Q: Which surface does this minibinder cover? The target is a polymerase beta nucleotidyltransferase domain-containing protein from Sulfurovum.

Target sequence: MKQTIQHIVRILESAKKQYEEEGIRIIGIFGSYARGTEDRYSDIDIAYIVDHTVFDQKFKGGFAKLLRLEEIKSELQQYLHRKVDLVPFNGGNDRLVQRMKQEMVYV

Starting binder: MEELLEEFLEELEENEEEVEEMIRLVATRPRGKRVFERIIKRVEELAEEAEEADDPRVDFYARALEILERILKEVEERQ

Structure prediction before any mutation:
């Protein structure tokens, strides 16, 4: 595993517990960083799953939930010093899901 | 994201006044306003996808956009 991806994994592992307590489960990294083809302008693509039984209790209303996700994205960008794209693993088209599964670096 | 966004849009339709108040409180801050602008962009993308697919949900997204853009204009006028 490349030094860059190893560094990202370590940061995500340390942050993972807090987010899971809120109902956001970080699954892993996909895209250019997972393939090792990233450049200086590449976003870090991070996959997540929502545990609605926890998340919906902590965050009342759809706007509060969307706001919290953007805050998590911002926190991860601060930790990683790179732009981050949070992508739901249980949504999107079949092609995206297939690509995510093929290249995922699980955390 | 699409699931949570759909949930939010349904809340907006059902409880417009309450949702508007929450958005106004958050969007007076630069970070909150940027989040709100991202939400509008995502709904625009969903409307375009629905139109391309002849999905009747395009009308739902269009109504939501009308409300969201009005709120954004009001927030910008209060600065």
């Amino acid at each position: 595993m490349k030094q860059t991806i190893q560094h990202i994994v370590r940061i995500l592992e340390s942050a993972k517990k807090q987010y899971e307590e809120e109902g956001i489960r970080i699954i892993g990294i996909f895209g250019s960083y997972a393939r090792g083809t990233e450049d200086r302008y590449s976003d870090i693509d991070i996959a997540y799953i929502v545990d609605h039984t926890v998340f919906d209790q902590k965050f009342k209303g759809g706007f509060a939930k969307l706001l919290r996700l953007e805050e998590i994205k911002s926190e991860l960008q601060q930790y990683l010093h790179r732009k981050v794209d949070l992508v739901p693993f249980n949504g999107g088209n079949d092609r995206l899901v297939q690509r995510m599964k093929q290249e995922m670096v699980y955390v | 994201m699409e699931e949570l966004l759909e949930e939010f849009l349904e809340e907006l339709e059902e409880n417009e006044e309450e949702v508007e108040e929450m958005i106004r409180l958050v969007a007076t801050r630069p970070r909150g306003k940027r989040v709100f602008e991202r939400i509008i962009k995502r709904v625009e993308e969903l409307a375009e996808e629905a139109e391309e697919a002849d999905d009747p949900r395009v009308d739902f997204y269009a109504r939501a956009l009308e409300i969201l853009e009005r709120i954004l204009k009001e927030v910008e006028e209060r600065q």

A: It covers a mostly helical patch, where the target's hydrophobic Phe63, Leu66, Leu67 and Leu69 lie beside its charged Lys65 and Glu70. All structures and binding outcomes here come from computed models of the complex, not from measurement.

Q: What does Met1→Ser/Glu11→Asp do?

A: The binder's N-terminal Met1 touches target Leu69 and makes a backbone hydrogen bond to Tyr48. Glu11, in helix 1, meets target Gly61 and hydrogen-bonds to the backbone of Gly62. The calculation rates this candidate about level with the parent, the best design so far, which stays. Both hydrogen bonds survive, perhaps explaining the tolerance, while the Leu69 and Gly61 contacts go and binder Met22 gains target Phe63.

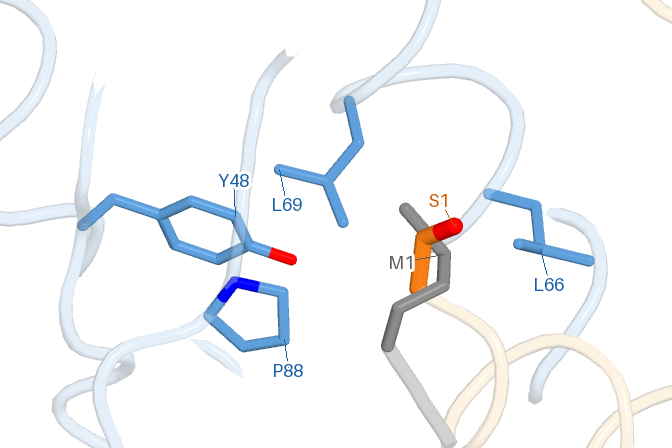
Met1→Ser near target Tyr48 and Leu69, with the old side chain gray, the new one orange and target residues blue. Here and below, any dashes link polar atoms that lie close in one sampled model; the description keeps to bonds found in a majority of the models.

Q: What about Glu7→Trp?

A: Glu7, in helix 1, forms a salt bridge with target Lys65 but lies near the like-charged Asp56. The calculation disfavors the substitution. No reliable pose emerges; losing the bridge may outweigh any relief from repulsion.

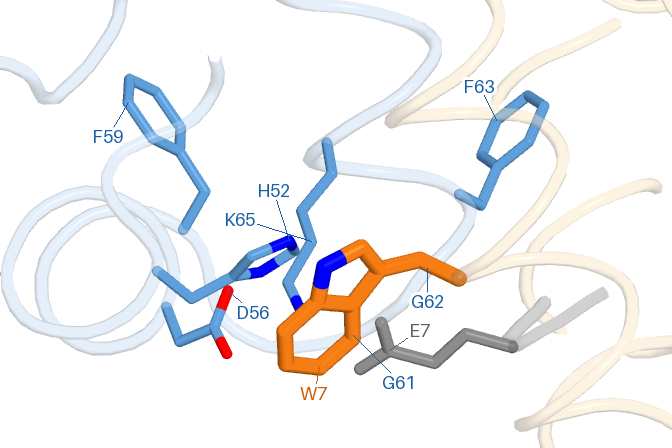
Glu7→Trp laid onto the parent's pose, near target Asp56 and Lys65.

Q: And Leu5→Phe/Glu7→Met?

A: Leu5, in helix 1, only grazes target Leu66, while Glu7 pairs with Lys65. This candidate is disfavored. Its placement is uncertain, and although the lost charge is a plausible cause, either substitution could be responsible.

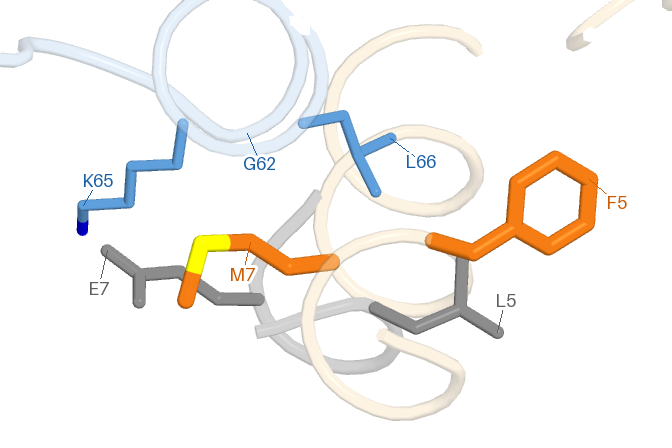
Leu5→Phe/Glu7→Met beside target Gly62, Lys65 and Leu66.

Q: How does Leu4→Phe fare?

A: Leu4, in helix 1, rests against target Lys65 and Leu69. The calculation favors this candidate, which becomes the parent. Phe4 keeps those neighbors and adds target Val50, His52, Phe55 and Leu66, suggesting that the ring fills a largely hydrophobic pocket more fully. Among other shifts, binder Arg34 gains a salt bridge to target Glu70, and Met1 loses its hydrogen bond.

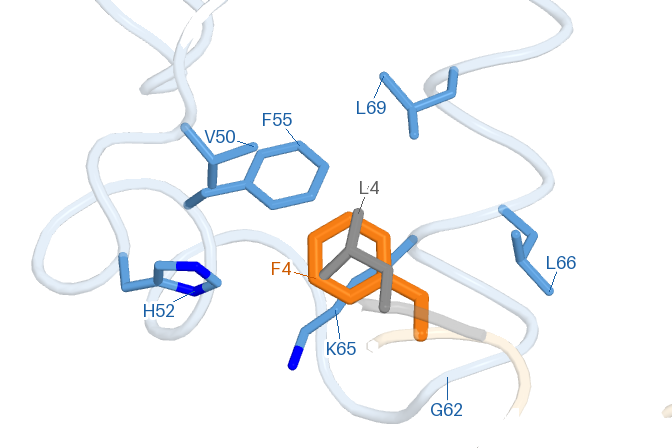
Leu4→Phe among target Val50, His52, Phe55 and Leu69.

Q: What happens with Phe4→Leu/Val35→Leu?

A: Phe4 occupies that pocket, and Val35, in helix 3, contacts target Phe63, Leu66, Leu67 and Glu70. The pair is strongly disfavored. The model cannot place it confidently; removing the ring probably hurts, but the two effects are not separated.

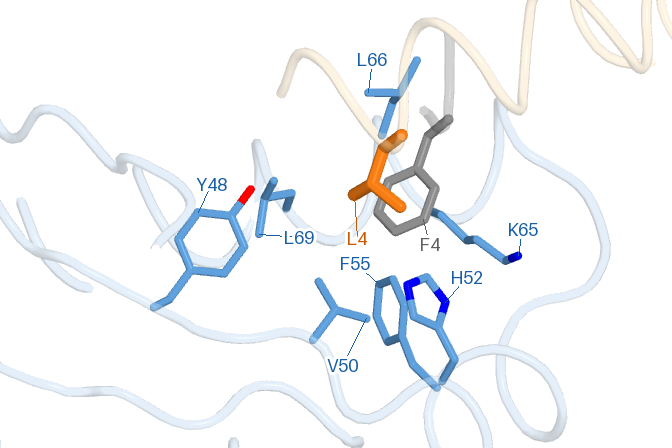
Phe4→Leu with target Val50, His52 and Phe55.

Q: And with Glu7→Asp/Phe8→Tyr?

A: Glu7 touches target Gly62 and bridges to Lys65, while its helix 1 neighbor Phe8 lies against target Gly62 and Phe63. The calculation heavily disfavors this candidate. Without a dependable pose, the shorter acid and the added hydroxyl both remain suspects.

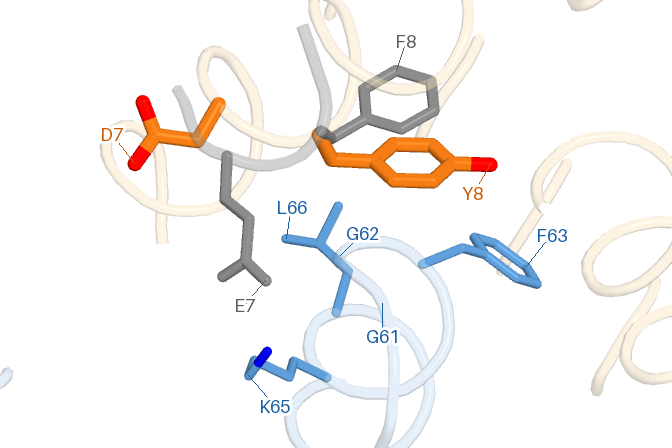
Glu7→Asp/Phe8→Tyr near target Gly62, Phe63 and Lys65.

Q: What about Met1→Trp/Leu5→Val?

A: Met1 now leans on target Leu66, which Leu5 just brushes. The candidate is disfavored. Both new side chains contact Leu66, so the contacts do not explain the decline.

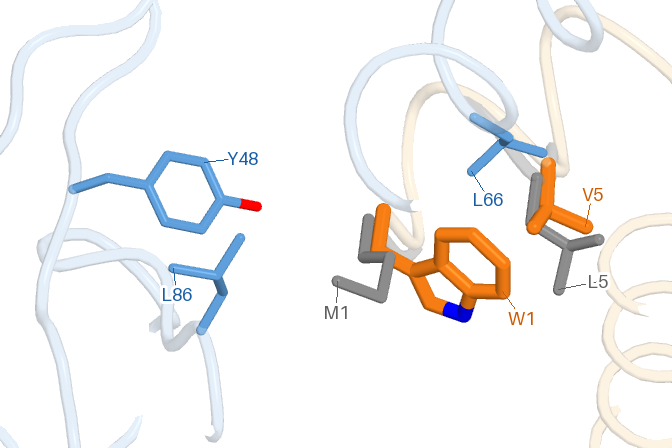
Met1→Trp/Leu5→Val beside target Tyr48, Leu66 and Leu86.

Q: What does Glu7→Asp do alone?

A: Glu7 lies against target Gly62 and pairs with Lys65. Shortening it is strongly disfavored by the calculation. The pose is unresolved, but since aspartate keeps the charge, reach or glutamate's greater helix propensity may matter.

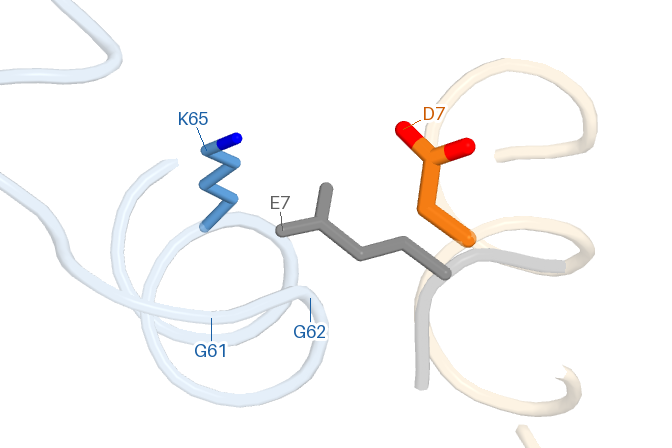
Glu7→Asp with target Gly61, Gly62 and Lys65.

Q: How about Glu3→Leu/Glu11→Val?

A: These helix 1 glutamates hydrogen-bond to target His52 and the Gly62 backbone, respectively. The candidate is disfavored by a wide margin. No trustworthy pose results. Neither new side chain can hydrogen-bond, a likely cost, though their individual shares are unknown.

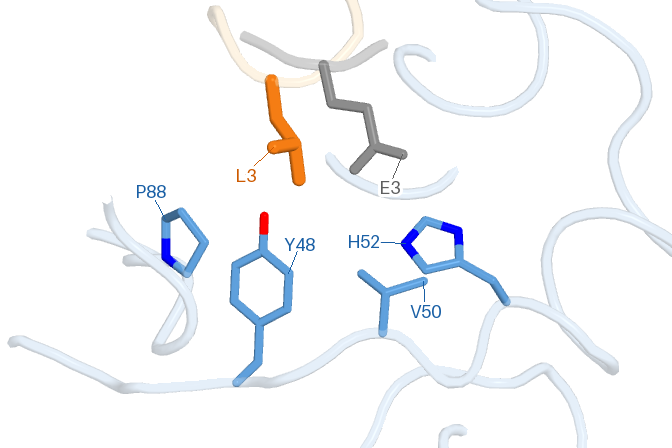
Glu3→Leu near target Tyr48, Val50 and His52.

Q: And Glu7→Met by itself?

A: Glu7 still holds its salt bridge to target Lys65. The calculation sharply disfavors the substitution. Placement is again uncertain, but a long side chain without the charge appears insufficient.

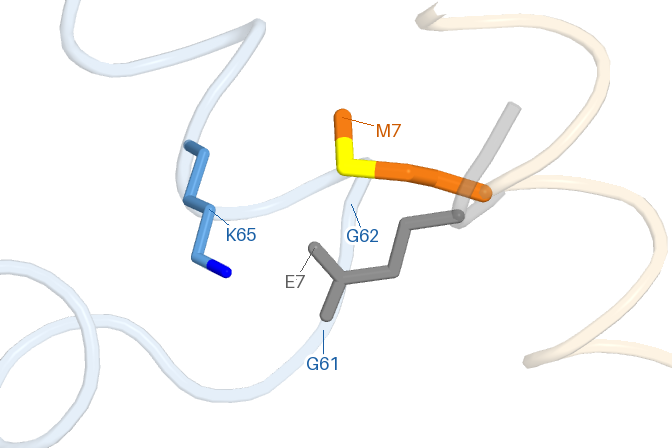
Glu7→Met beside target Gly61, Gly62 and Lys65.

Q: What about Met1→Ser by itself?

A: Met1 contacts target Leu66. This candidate is favored and becomes the parent. Ser1 only skims target Tyr48, Leu66 and Leu69, while binder Arg31 gains target Leu67. Serine may cap the start of helix 1, though the contacts do not establish that.

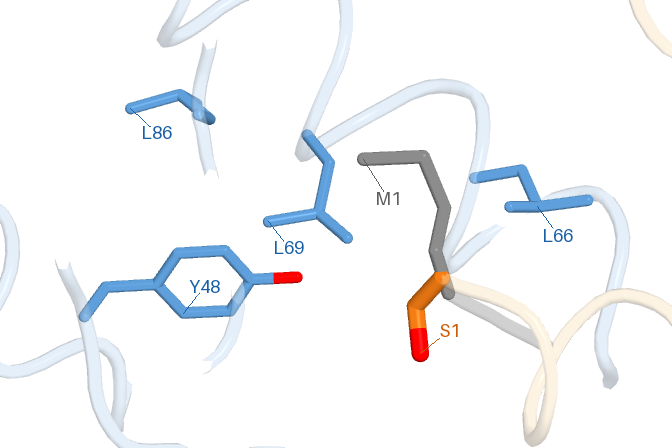
Met1→Ser with target Tyr48, Leu66 and Leu69.

Q: How does Val26→Gln/Glu44→Arg fare?

A: Val26, in helix 2, touches target Phe63; Glu44, in helix 3, has no consistent target partner. The calculation favors the pair, and both carry forward. Gln26 still meets Phe63 and Arg44 finds no steady partner, leaving the gain unexplained and neither substitution singled out.

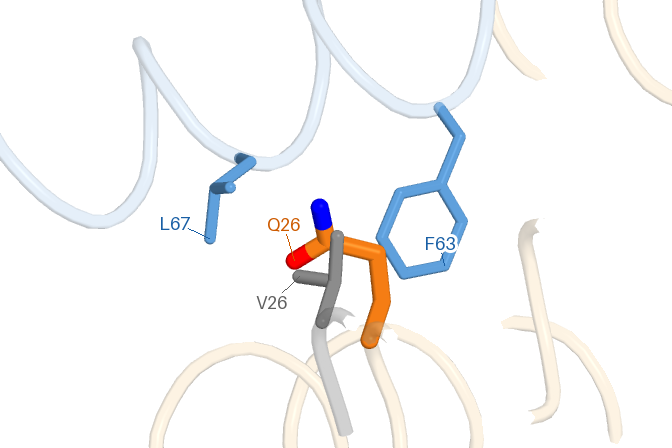
Val26→Gln near target Phe63 and Leu67.

Q: What does Phe8→Leu do?

A: Phe8 sits against target Gly62 and Phe63. The calculation is essentially indifferent, so the parent stays. Leu8 keeps both contacts, suggesting the ring is dispensable, while binder Ile23 and Gln26 pick up target Phe63 and Leu67, respectively.

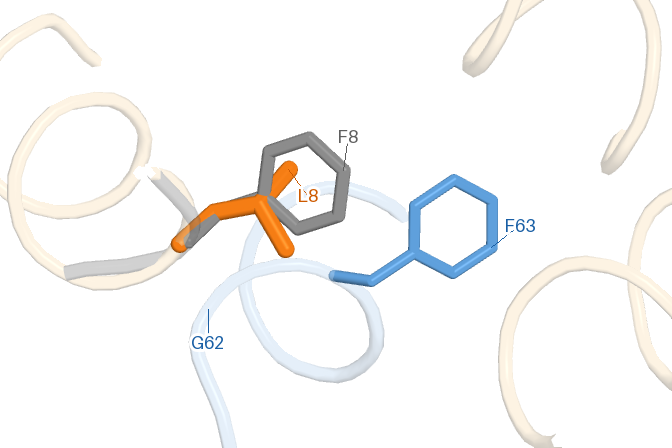
Phe8→Leu beside target Gly62 and Phe63.

Q: And Phe8→Ala/Met22→Phe?

A: Phe8 and helix 2's Met22 both contact target Phe63. This candidate is strongly disfavored. Ala8 retains its neighbors and Phe22 adds target Ala64, but among other shifts binder Gln26 and Val35 lose Phe63. Moving bulk between the helices may spoil the fit around that ring.

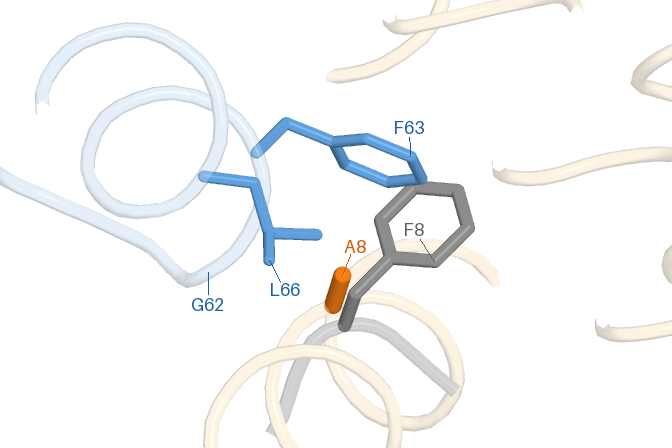
Phe8→Ala with target Gly62, Phe63 and Leu66.

Q: What about Val35→Leu alone?

A: Val35 touches target Phe63, Leu66, Leu67 and Glu70. The candidate comes out about even, and the parent is kept. Leu35 preserves the hydrophobic contacts but loses Glu70, as do binder Arg31 and Arg34. Less repulsion between binder Arg38 and target Lys73 may compensate. This tolerance suggests that Phe4→Leu/Val35→Leu suffers from the lost ring or from the combination.

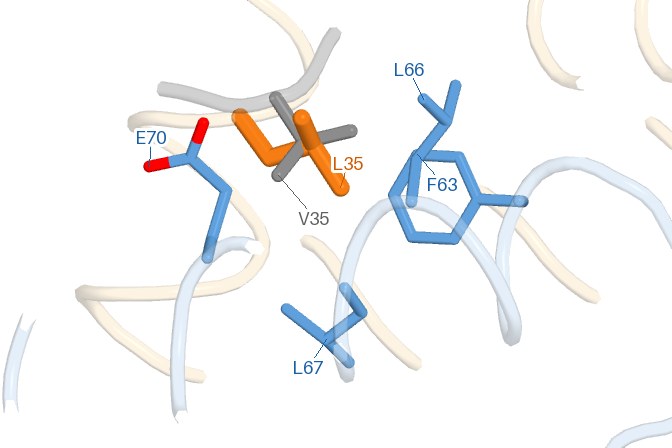
Val35→Leu among target Phe63, Leu66, Leu67 and Glu70.

Q: How does Phe8→Leu/Gly32→Ala fare?

A: Phe8 contacts target Gly62 and Phe63, while Gly32, in helix 3, scarcely reaches target Phe63 and Leu67. Favored by the calculation, this candidate becomes the parent. Both positions keep their contacts. Binder Arg29 gains target Leu67 and a salt bridge to Glu71, and binder Ile23 replaces Met22 against Phe63. Since Phe8→Leu alone is neutral, Ala32 appears to make the difference, perhaps by steadying its helix, though it may need Leu8.

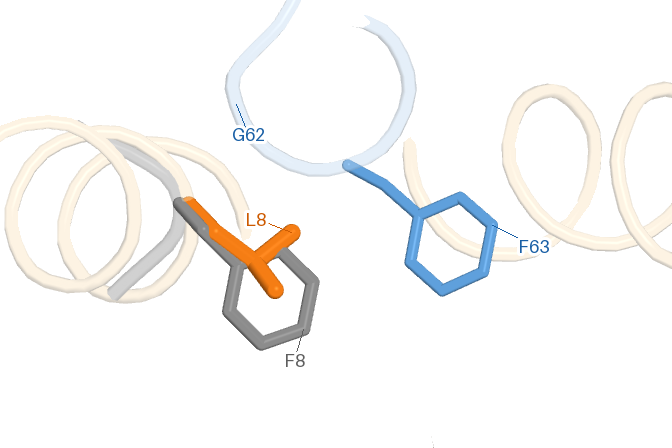
Phe8→Leu near target Gly62 and Phe63.

Q: Which design is best overall?

A: The one carrying Met1→Ser/Leu4→Phe/Phe8→Leu/Val26→Gln/Gly32→Ala/Glu44→Arg. The calculation strongly favors it over the start, and its interface is predicted with confidence.

Final sequence: SEEFLEELLEELEENEEEVEEMIRLQATRPRAKRVFERIIKRVRELAEEAEEADDPRVDFYARALEILERILKEVEERQ

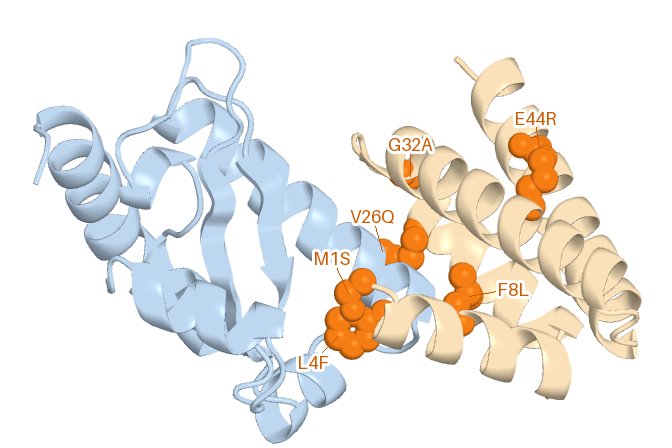
The whole final complex, with the target pale blue, the binder pale orange and side chains that differ from the start as orange spheres.

Q: What does this target want from a binder?

A: The predictions favor phenylalanine at binder position 4, in the pocket lined by target Val50, His52, Phe55 and Leu69. They also favor keeping Glu7 opposite target Lys65, apparently for both length and charge. Binder Glu3 and Glu11 supply hydrogen bonds nearby.

Around target Phe63, the preferred model places the binder's hydrophobic Leu8, Ile23, Val35, Phe36 and Ile39, with phenylalanine tolerated at 8 and leucine at 35. Binder Arg29 and Arg38 pair with target Glu71 and Glu70. Serine at 1 and alanine at 32 are favored in this setting despite little direct contact.

The predictions argue against tryptophan, methionine or aspartate at 7, against making positions 3 and 11 both hydrophobic, and against combining alanine at 8 with phenylalanine at 22.